The target was a CheW-like domain-containing protein from Verrucomicrobiota, a member of a family best known for scaffolding roles in bacterial chemotaxis signalling. The site posed a mixed chemical problem. A greasy helical face, with a tryptophan at its centre, called for close nonpolar contact. Around it lay proline-rich loops, which offer flat nonpolar surface and few hydrogen-bonding options, and several arginines, whose charge would be costly to bury without a partner. A binder had to cover the first, fit against the second and answer the third, all from one small helical scaffold.

Nothing here was measured: the structures and the effects on binding alike are computed predictions.

Each variant was compared with the template, the best design at that point, and replaced it only if predicted to be better.

Target sequence: MSRTHPHRPLPADLRAEWAADIARPPEIAAGREGRQRLLVARVGGDWLGFPPALVSATLPAGAVRRIPHRVSGTIEGLFNADGRIVACVNLERLLKTSPAGSEDGAAARMLILQWRHTQAAVRVRSALGLEEIDLSALQKLRDDASAPLAGVSRGVVMHASRPVVCLDGERLVASLQEAIE

Starting binder, a 73-residue minibinder: GEYVPFNLEAYERVAEFFRRKGLDEPREREAVRRRFEELKRRGGLTREEFAEEFVDLADAILLRRMEERRRRQ

Backbone model:
Amino acid sequence: MSRTHPHRPLPADLRAEWAADIARPPEIAAGREGRQRLLVARVGGDWLGFPPALVSATLPAGAVRRIPHRVSGTIEGLFNADGRIVACVNLERLLKTSPAGSEDGAAARMLILQWRHTQAAVRVRSALGLEEIDLSALQKLRDDASAPLAGVSRGVVMHASRPVVCLDGERLVASLQEAIE
Amino acid sequence: GEYVPFNLEAYERVAEFFRRKGLDEPREREAVRRRFEELKRRGGLTREEFAEEFVDLADAILLRRMEERRRRQ
């Protein structure tokens, strides 16, 4: 028997160990009630926290083809998301977010949102990524806040010195679905 | 078994696994991203099936590194 083949990269026991590690379900914050990871992104002049389960991808912002005869400005048009055509929803208009400041740049990213068999694209000006948000600190939005935004919101929390409006996934999806249909 | 939701969190967990194992050279990070997108298009994977796909990828990466080292000697 020759000395062992130098090219058995993962022995069976190590393969099993790595597979078990990758297969382990994510730990829901069972020991830390009120904490949740949200994707935090800038939409207009507001920081919004998206449920991560709703976000299937981030892509560079790109061309959106206008749909003829749309009366409302809530649908920007159609976006090609890596070969799949999806509606691009103008979230700033749908949710009537605060206006972007002069120092906010143009939208740099598309978030691809997915629920059931539906996808939509939304422009964001920047994204902080997944942040751990302490939802036990939720407060009501101010009385002068946008009613559409409040309607899809769980509340606002201060996170890293920023007010982050934490979105309710089911209500956001309902609003998006109405805008697309 | 339980099916994998192909979302951003699932991607980041597996990418972090590869980073922790030192399998994160730029082309290897791209291979992880590409495999995730391929599996996402296919869908319908349990956590165990998903894990096997990525362990297979890790094997392939390590084998390629070994072959490249031999070729350069």

In the starting model, two binder helices did most of the work. On helix 1, Phe17 lay against the target's Trp18, Asp21 and Ile22, Arg20 paired with the target's Asp21, and Arg13 reached the backbone of the target's Arg24 while resting on its Pro26. On helix 3, Ala51 and Val55 sat against the target's helical face, Glu52, Asp56 and Asp59 paired with its Arg15, and Leu62, Leu63 and Met66 covered its Pro9.

## Variant 1: Leu8Asn

This mutation, near the start of helix 1, was predicted to leave binding about the same, and the template stayed as it was. Leu8 had only grazed the target's Val55 and Leu130, and Asn8 made no lasting contact at all. There was probably little contact to lose.

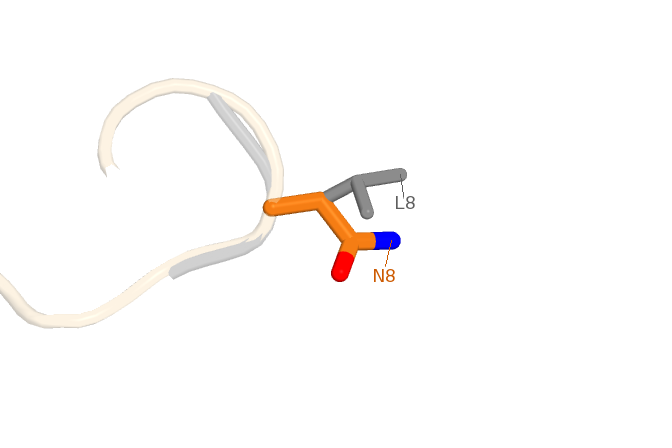
Leu8Asn in close-up, with the old side chain in gray and the new one in orange; no target residue, which would be blue, is close enough to be drawn. Dashes in these pictures mark polar contacts in a single prediction; the text counts only contacts that most of the models share.

## Variant 2: Met66Arg

Met66Arg, towards the end of helix 3, had no clear predicted effect, so the starting design remained the template. Met66 had rested on the target's Pro9. Arg66 kept that contact and added a side-chain hydrogen bond to the backbone of the target's His7. The extra bond did not translate into a predicted gain, perhaps because the new positive charge also sat near the target's Arg8.

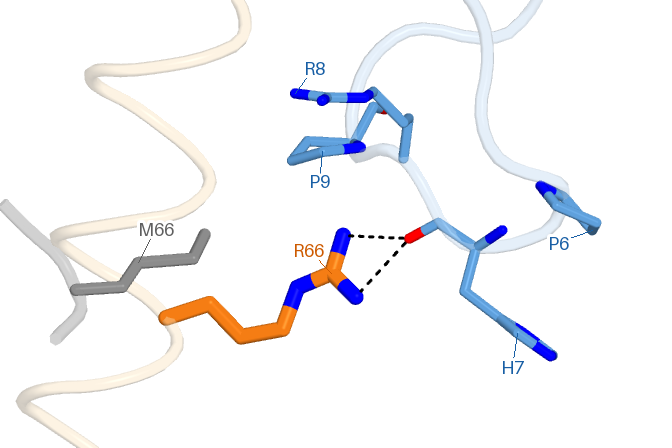
Met66Arg in close-up, with the target's Pro6, His7, Arg8 and Pro9.

## Variant 3: Met66Thr

At the same position, Met66Thr was also predicted to bind about as well as the template, which was kept. The shorter, more polar threonine lost the contact with the target's Pro9 and found no steady replacement. Since neither adding a bond here nor removing the contact mattered much, this edge of the interface probably contributes little.

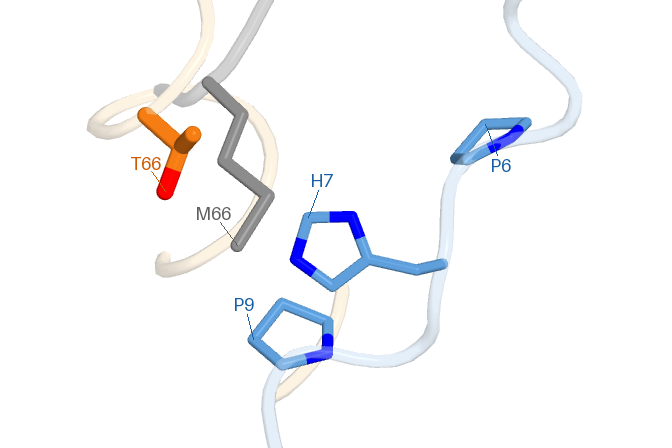
Met66Thr in close-up, with the target's Pro6, His7 and Pro9.

## Variant 4: Glu9Gln, Arg20Trp and Ala58Pro

Together, these three mutations were predicted to weaken binding, and none was carried forward. In the template, Glu9 brushed the target's Pro26, Arg37 and Leu130, Arg20 paired with its Asp21, and Ala58 sat against its Trp18. The model of the variant was too uncertain to say what replaced those contacts. Proline generally disrupts the middle of a helix, which may have hurt at position 58, but the share of each mutation cannot be separated.

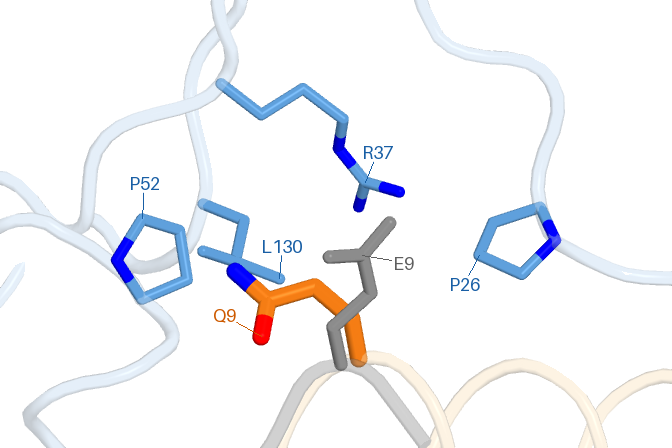
Glu9Gln in close-up, with the variant laid onto the earlier design's pose and the target's Pro26, Arg37, Pro52 and Leu130.

## Variant 5: Phe54Leu

Phe54Leu, on helix 3, had a large positive predicted effect and became the new template. Phe54 had only skimmed the target's Ile22, whereas Leu54 settled against it. Contacts also appeared on the far side of the interface: Asn7 formed a side-chain hydrogen bond to the backbone of the target's Ala53, and Leu8 now lay against its Pro52 and Val55. The smaller, branched leucine probably let the binder sit better against the target.

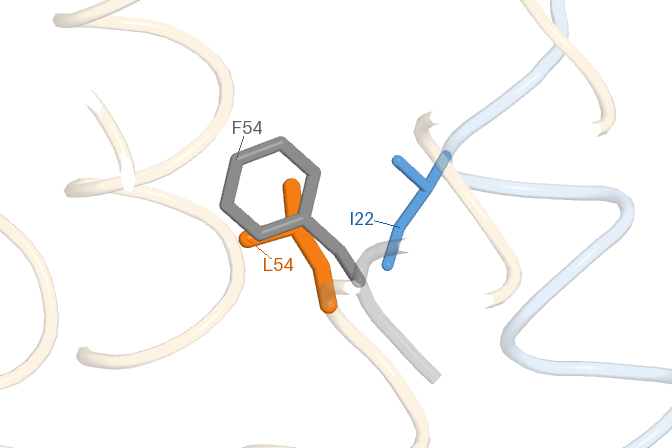
Phe54Leu in close-up, with the target's Ile22.

## Variant 6: Glu9Lys

With Leu54 in place, Glu9Lys was predicted to bind far worse, and Glu9 was retained. In this template Glu9 lay against the target's Pro52 and Ala53, and its backbone was hydrogen-bonded to that of Pro52. No reliable arrangement emerged for Lys9, so its contacts cannot be described. A plausible reason is the reversal of charge on a side of the interface that includes the target's Arg37.

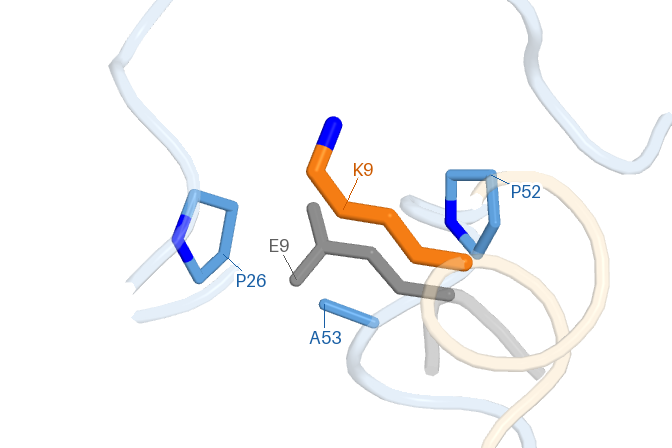
Glu9Lys in close-up, with the target's Pro26, Pro52 and Ala53.

## Variant 7: Lys21Arg

Lys21Arg, near the end of helix 1, was predicted to make no real difference, and the template kept its lysine. Both side chains lay against the target's Trp18, and Arg21 added a salt bridge with its Asp21. The binder's Arg19 also moved away from the like-charged Arg37 of the target. These looked like improvements, yet no benefit was predicted, possibly because the binder's Arg20 already served the same aspartate.

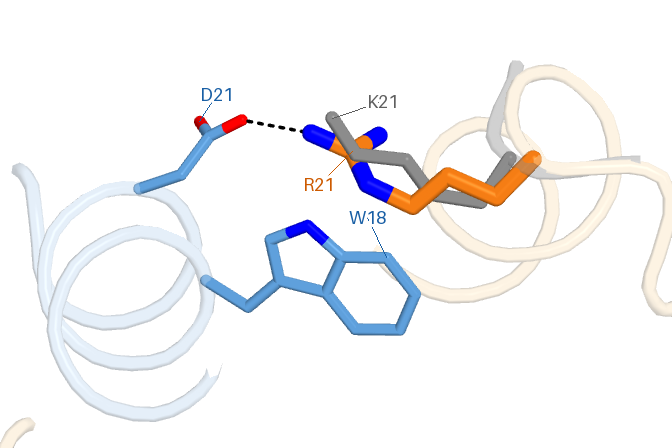
Lys21Arg in close-up, with the target's Trp18 and Asp21.

## Variant 8: Asp59Trp

Asp59Trp, on helix 3, was predicted to weaken binding greatly, and Asp59 stayed. The aspartate had paired with the target's Arg8 and made a side-chain hydrogen bond to the backbone of its Leu10. Trp59 instead bonded to the backbone of Arg8 and spread over Arg8, Pro9 and Leu10. Elsewhere, Leu62 reached the target's Trp18, but Leu8 lost Val55, Glu9 lost its backbone bond to Pro52, and Arg47 lost Ala23. The added nonpolar surface probably could not make up for a missing negative charge beside arginines.

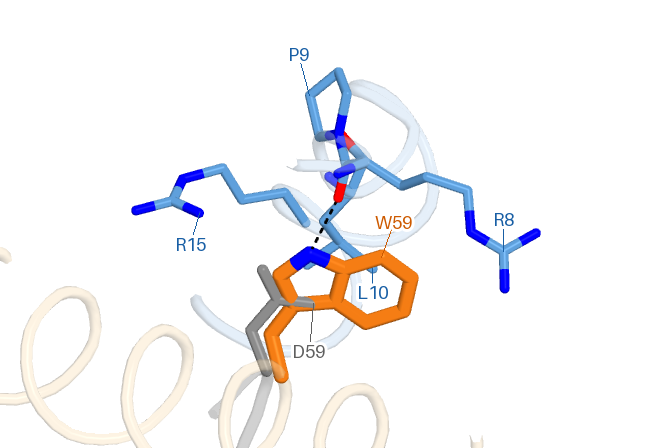
Asp59Trp in close-up, with the target's Arg8, Pro9, Leu10 and Arg15.

## Variant 9: Arg13Phe

Replacing the arginine at position 13 of helix 1 with phenylalanine had a large negative predicted effect, and the template did not change. Arg13 held the backbone of the target's Arg24 through its side chain and also rested on Pro26. The variant's model was not dependable enough to place Phe13. Whatever its position, a phenylalanine side chain cannot supply that conventional hydrogen bond, which is the likeliest cause.

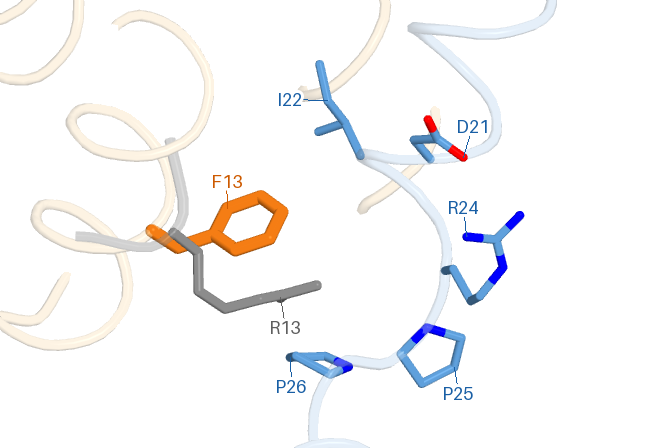
Arg13Phe in close-up, with the target's Asp21, Ile22, Arg24, Pro25 and Pro26.

## Variant 10: Phe17Leu, Ala51Pro and Asp56Glu

This combination was predicted to bind far worse than the template, so all three mutations were dropped. They fell on important contacts: Phe17 with the target's Trp18, Asp21 and Ile22; Ala51 with its Ala19, Ile22 and Ala23; and Asp56 with its Arg15. The new contacts could not be read with any confidence. Proline within helix 3 is a reasonable suspect, but the combination does not show which mutation did the damage.

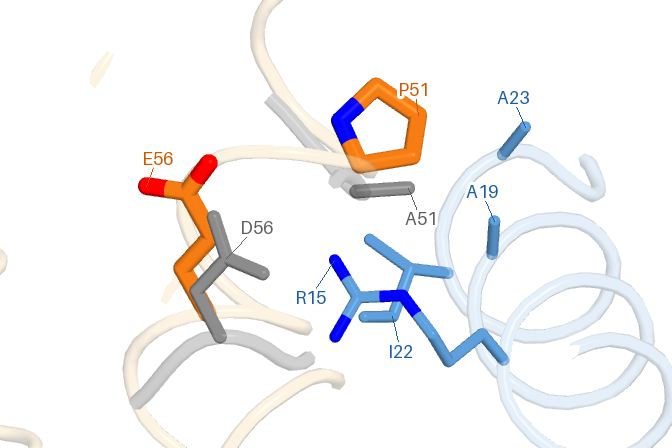
Ala51Pro and Asp56Glu in close-up, with the target's Arg15, Ala19, Ile22 and Ala23.

## Variant 11: Glu16Asp

Glu16Asp, on helix 1, was predicted to strengthen binding and was carried forward alongside Leu54. Glu16 had made no lasting contact with the target, while Asp16 formed a salt bridge with its Arg37. The charge was unchanged, so the shorter side chain was probably better placed to meet that arginine.

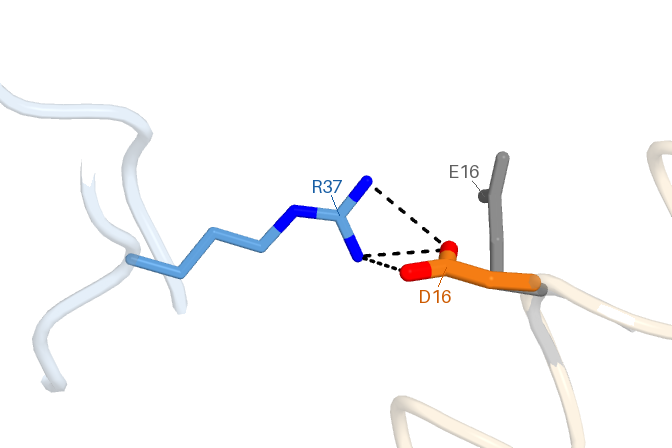
Glu16Asp in close-up, with the target's Arg37.

## Variant 12: Leu8Tyr

On the Asp16 template, Leu8Tyr was predicted to bind worse, and Leu8 was kept. Leu8 now lay against the target's Leu39, Pro52, Val55 and Leu130, with a backbone bond to Val55. Tyr8 held all of these, touched Ala57 as well, and gained hydrogen bonds to Thr58 and to the backbone of Pro52. In exchange, Glu9 lost its own backbone bond to Pro52, and Asp16 lost its salt bridge with Arg37. The bulkier ring probably disturbed its neighbours more than its own contacts repaid.

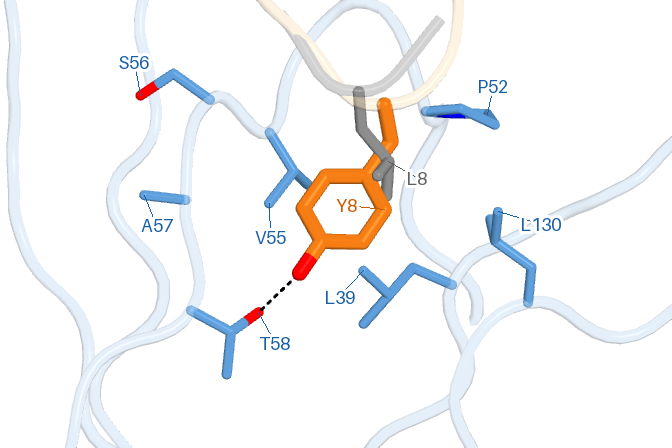
Leu8Tyr in close-up, with the target's Leu39, Pro52, Val55, Ser56, Ala57, Thr58 and Leu130.

## Variant 13: Glu9Gln

Glu9Gln, now tested alone, was predicted to bind about as well as the template, which did not change. Gln9 stayed against the target's Pro52 and Ala53 and added contact with Pro26, but the backbone bond to Pro52 disappeared, as did Leu8's contact with Val55. Glutamine is close to glutamate in size and remains polar, which probably explains why it was tolerated.

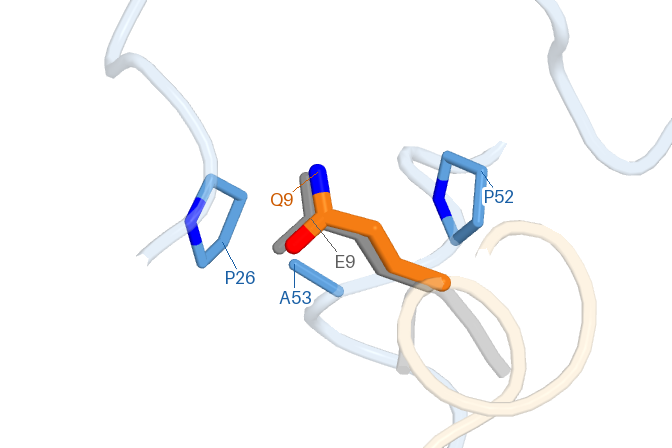
Glu9Gln in close-up, with the target's Pro26, Pro52 and Ala53.

## Variant 14: Phe17Ala

Cutting Phe17 back to alanine was predicted to weaken binding greatly, and the template kept its phenylalanine. Phe17 had covered the target's Trp18, Asp21 and Ile22, while Ala17 only grazed Trp18 and Ile22. Phe18 moved into contact with Trp18, but Asp59 lost its salt bridge with the target's Arg8. Alanine was probably too small to fill the space.

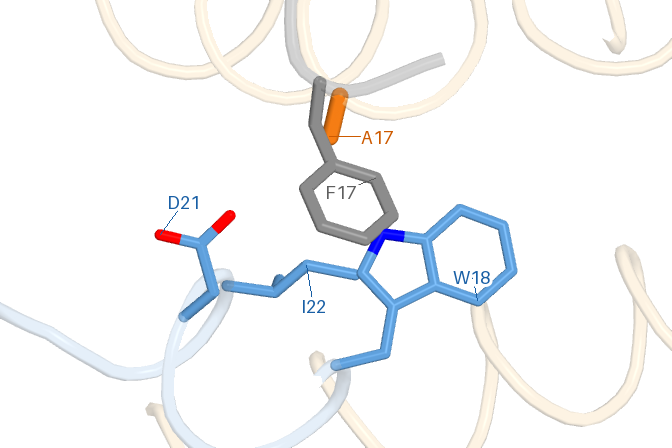
Phe17Ala in close-up, with the target's Trp18, Asp21 and Ile22.

## Variant 15: Glu9Gln, Glu12Met and Asp59Glu

As a set, these three mutations were predicted to bind better, and all were carried into the new template. Gln9 touched the target's Pro26, Pro52 and Ala53 and this time kept the backbone bond to Pro52. Met12 gave up Glu12's salt bridge with the target's Arg37 but lay against Arg37, Pro52 and Leu130. Glu59 retained the pairing with Arg15 and touched Pro9 and Leu10, though it lost Asp59's salt bridge with Arg8 and side-chain bond to the backbone of Leu10.

Glu9Gln alone had made no clear difference on this same template, so it does not account for the gain by itself. One possibility is that methionine suited the nonpolar surface around Pro52 and Leu130, but Glu12Met and Asp59Glu were never separated.

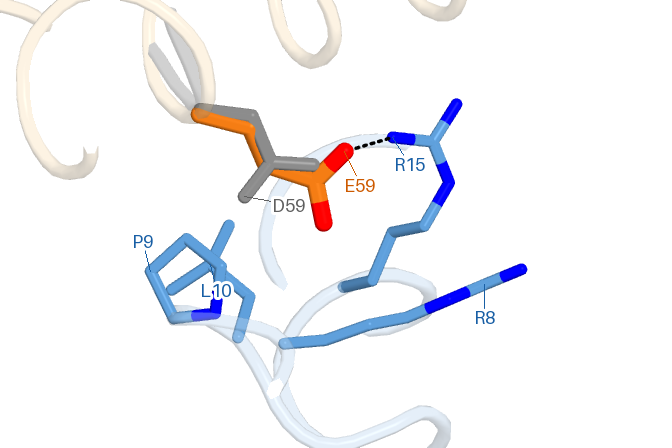
Asp59Glu in close-up, with the target's Arg8, Pro9, Leu10 and Arg15.

## Variant 16: Arg13Ile

Arg13Ile had a negative predicted effect, and Arg13 remained in the template. Ile13 kept the contact with the target's Pro26 but lost the hydrogen bond to the backbone of Arg24. Glu59 gained a salt bridge with the target's Arg8, which was not enough to offset the change. As with phenylalanine here, the missing polar group is the likely reason.

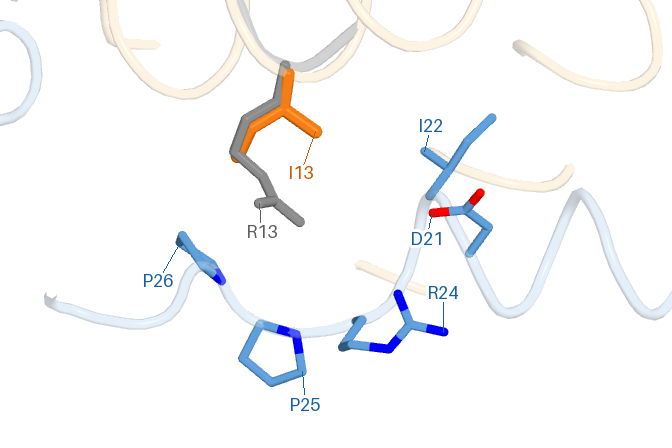
Arg13Ile in close-up, with the target's Asp21, Ile22, Arg24, Pro25 and Pro26.

## Variant 17: Phe17Ile

Phe17Ile was predicted to bind worse than the template, so the phenylalanine was retained. Ile17 still met the target's Asp21 and Ile22 but no longer touched Trp18. Arg13 gained side-chain bonds to the backbones of Asp21 and Ile22, though it also came close to the like-charged Arg24, and Arg20 lost its salt bridge with Asp21. Isoleucine probably lacked the reach and aromatic surface to cover the tryptophan.

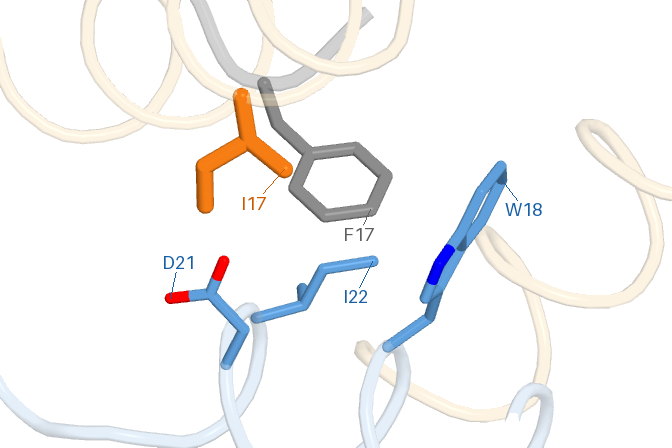
Phe17Ile in close-up, with the target's Trp18, Asp21 and Ile22.

The best design overall was therefore the template set by variant 15, carrying Phe54Leu, Glu16Asp, Glu9Gln, Glu12Met and Asp59Glu. It was predicted to bind far better than the starting design.

Final binder: GEYVPFNLQAYMRVADFFRRKGLDEPREREAVRRRFEELKRRGGLTREEFAEELVDLAEAILLRRMEERRRRQ

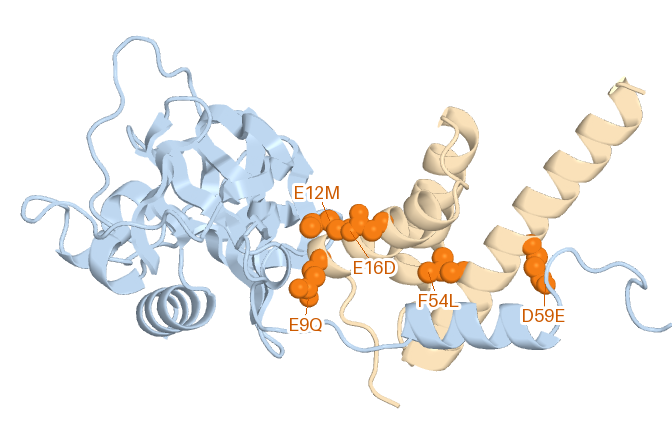
The whole final complex, with the target in pale blue, the binder in pale orange and the side chains that differ from the start as orange spheres.

## What this target wants from a binder

The predictions favor a large aromatic at position 17, facing the target's Trp18 and Ile22. Alanine and isoleucine were each predicted to be worse there, and leucine appeared only in a losing combination. At position 54, they favor leucine over phenylalanine beside Ile22.

Position 13 calls for a side chain that can hydrogen-bond to the backbone of the target's Arg24 while resting on Pro26. Arginine did both, and neither nonpolar replacement was predicted to match it.

The target's arginines favor well-placed acids: aspartate at 16 for Arg37, and an acid at 59 for Arg15. Tryptophan at 59 is best avoided, while the choice between aspartate and glutamate there remains open. At position 9, glutamate and glutamine both look acceptable, but lysine does not.

Near the target's Pro52 and Leu130, leucine at 8 was favored over tyrosine. Asparagine was neutral there only before Leu8 had made its fuller contacts, so it deserves no confidence now. Methionine at 12 is promising but unproven on its own.

Positions 21 and 66 appear forgiving across the few changes tried. Proline within helix 3 is a sensible thing to avoid, although it was tested only alongside other mutations. Above all, the predictions favor judging a mutation by what its neighbours keep as well as by what it gains: Tyr8 added contacts of its own and was still predicted to be worse.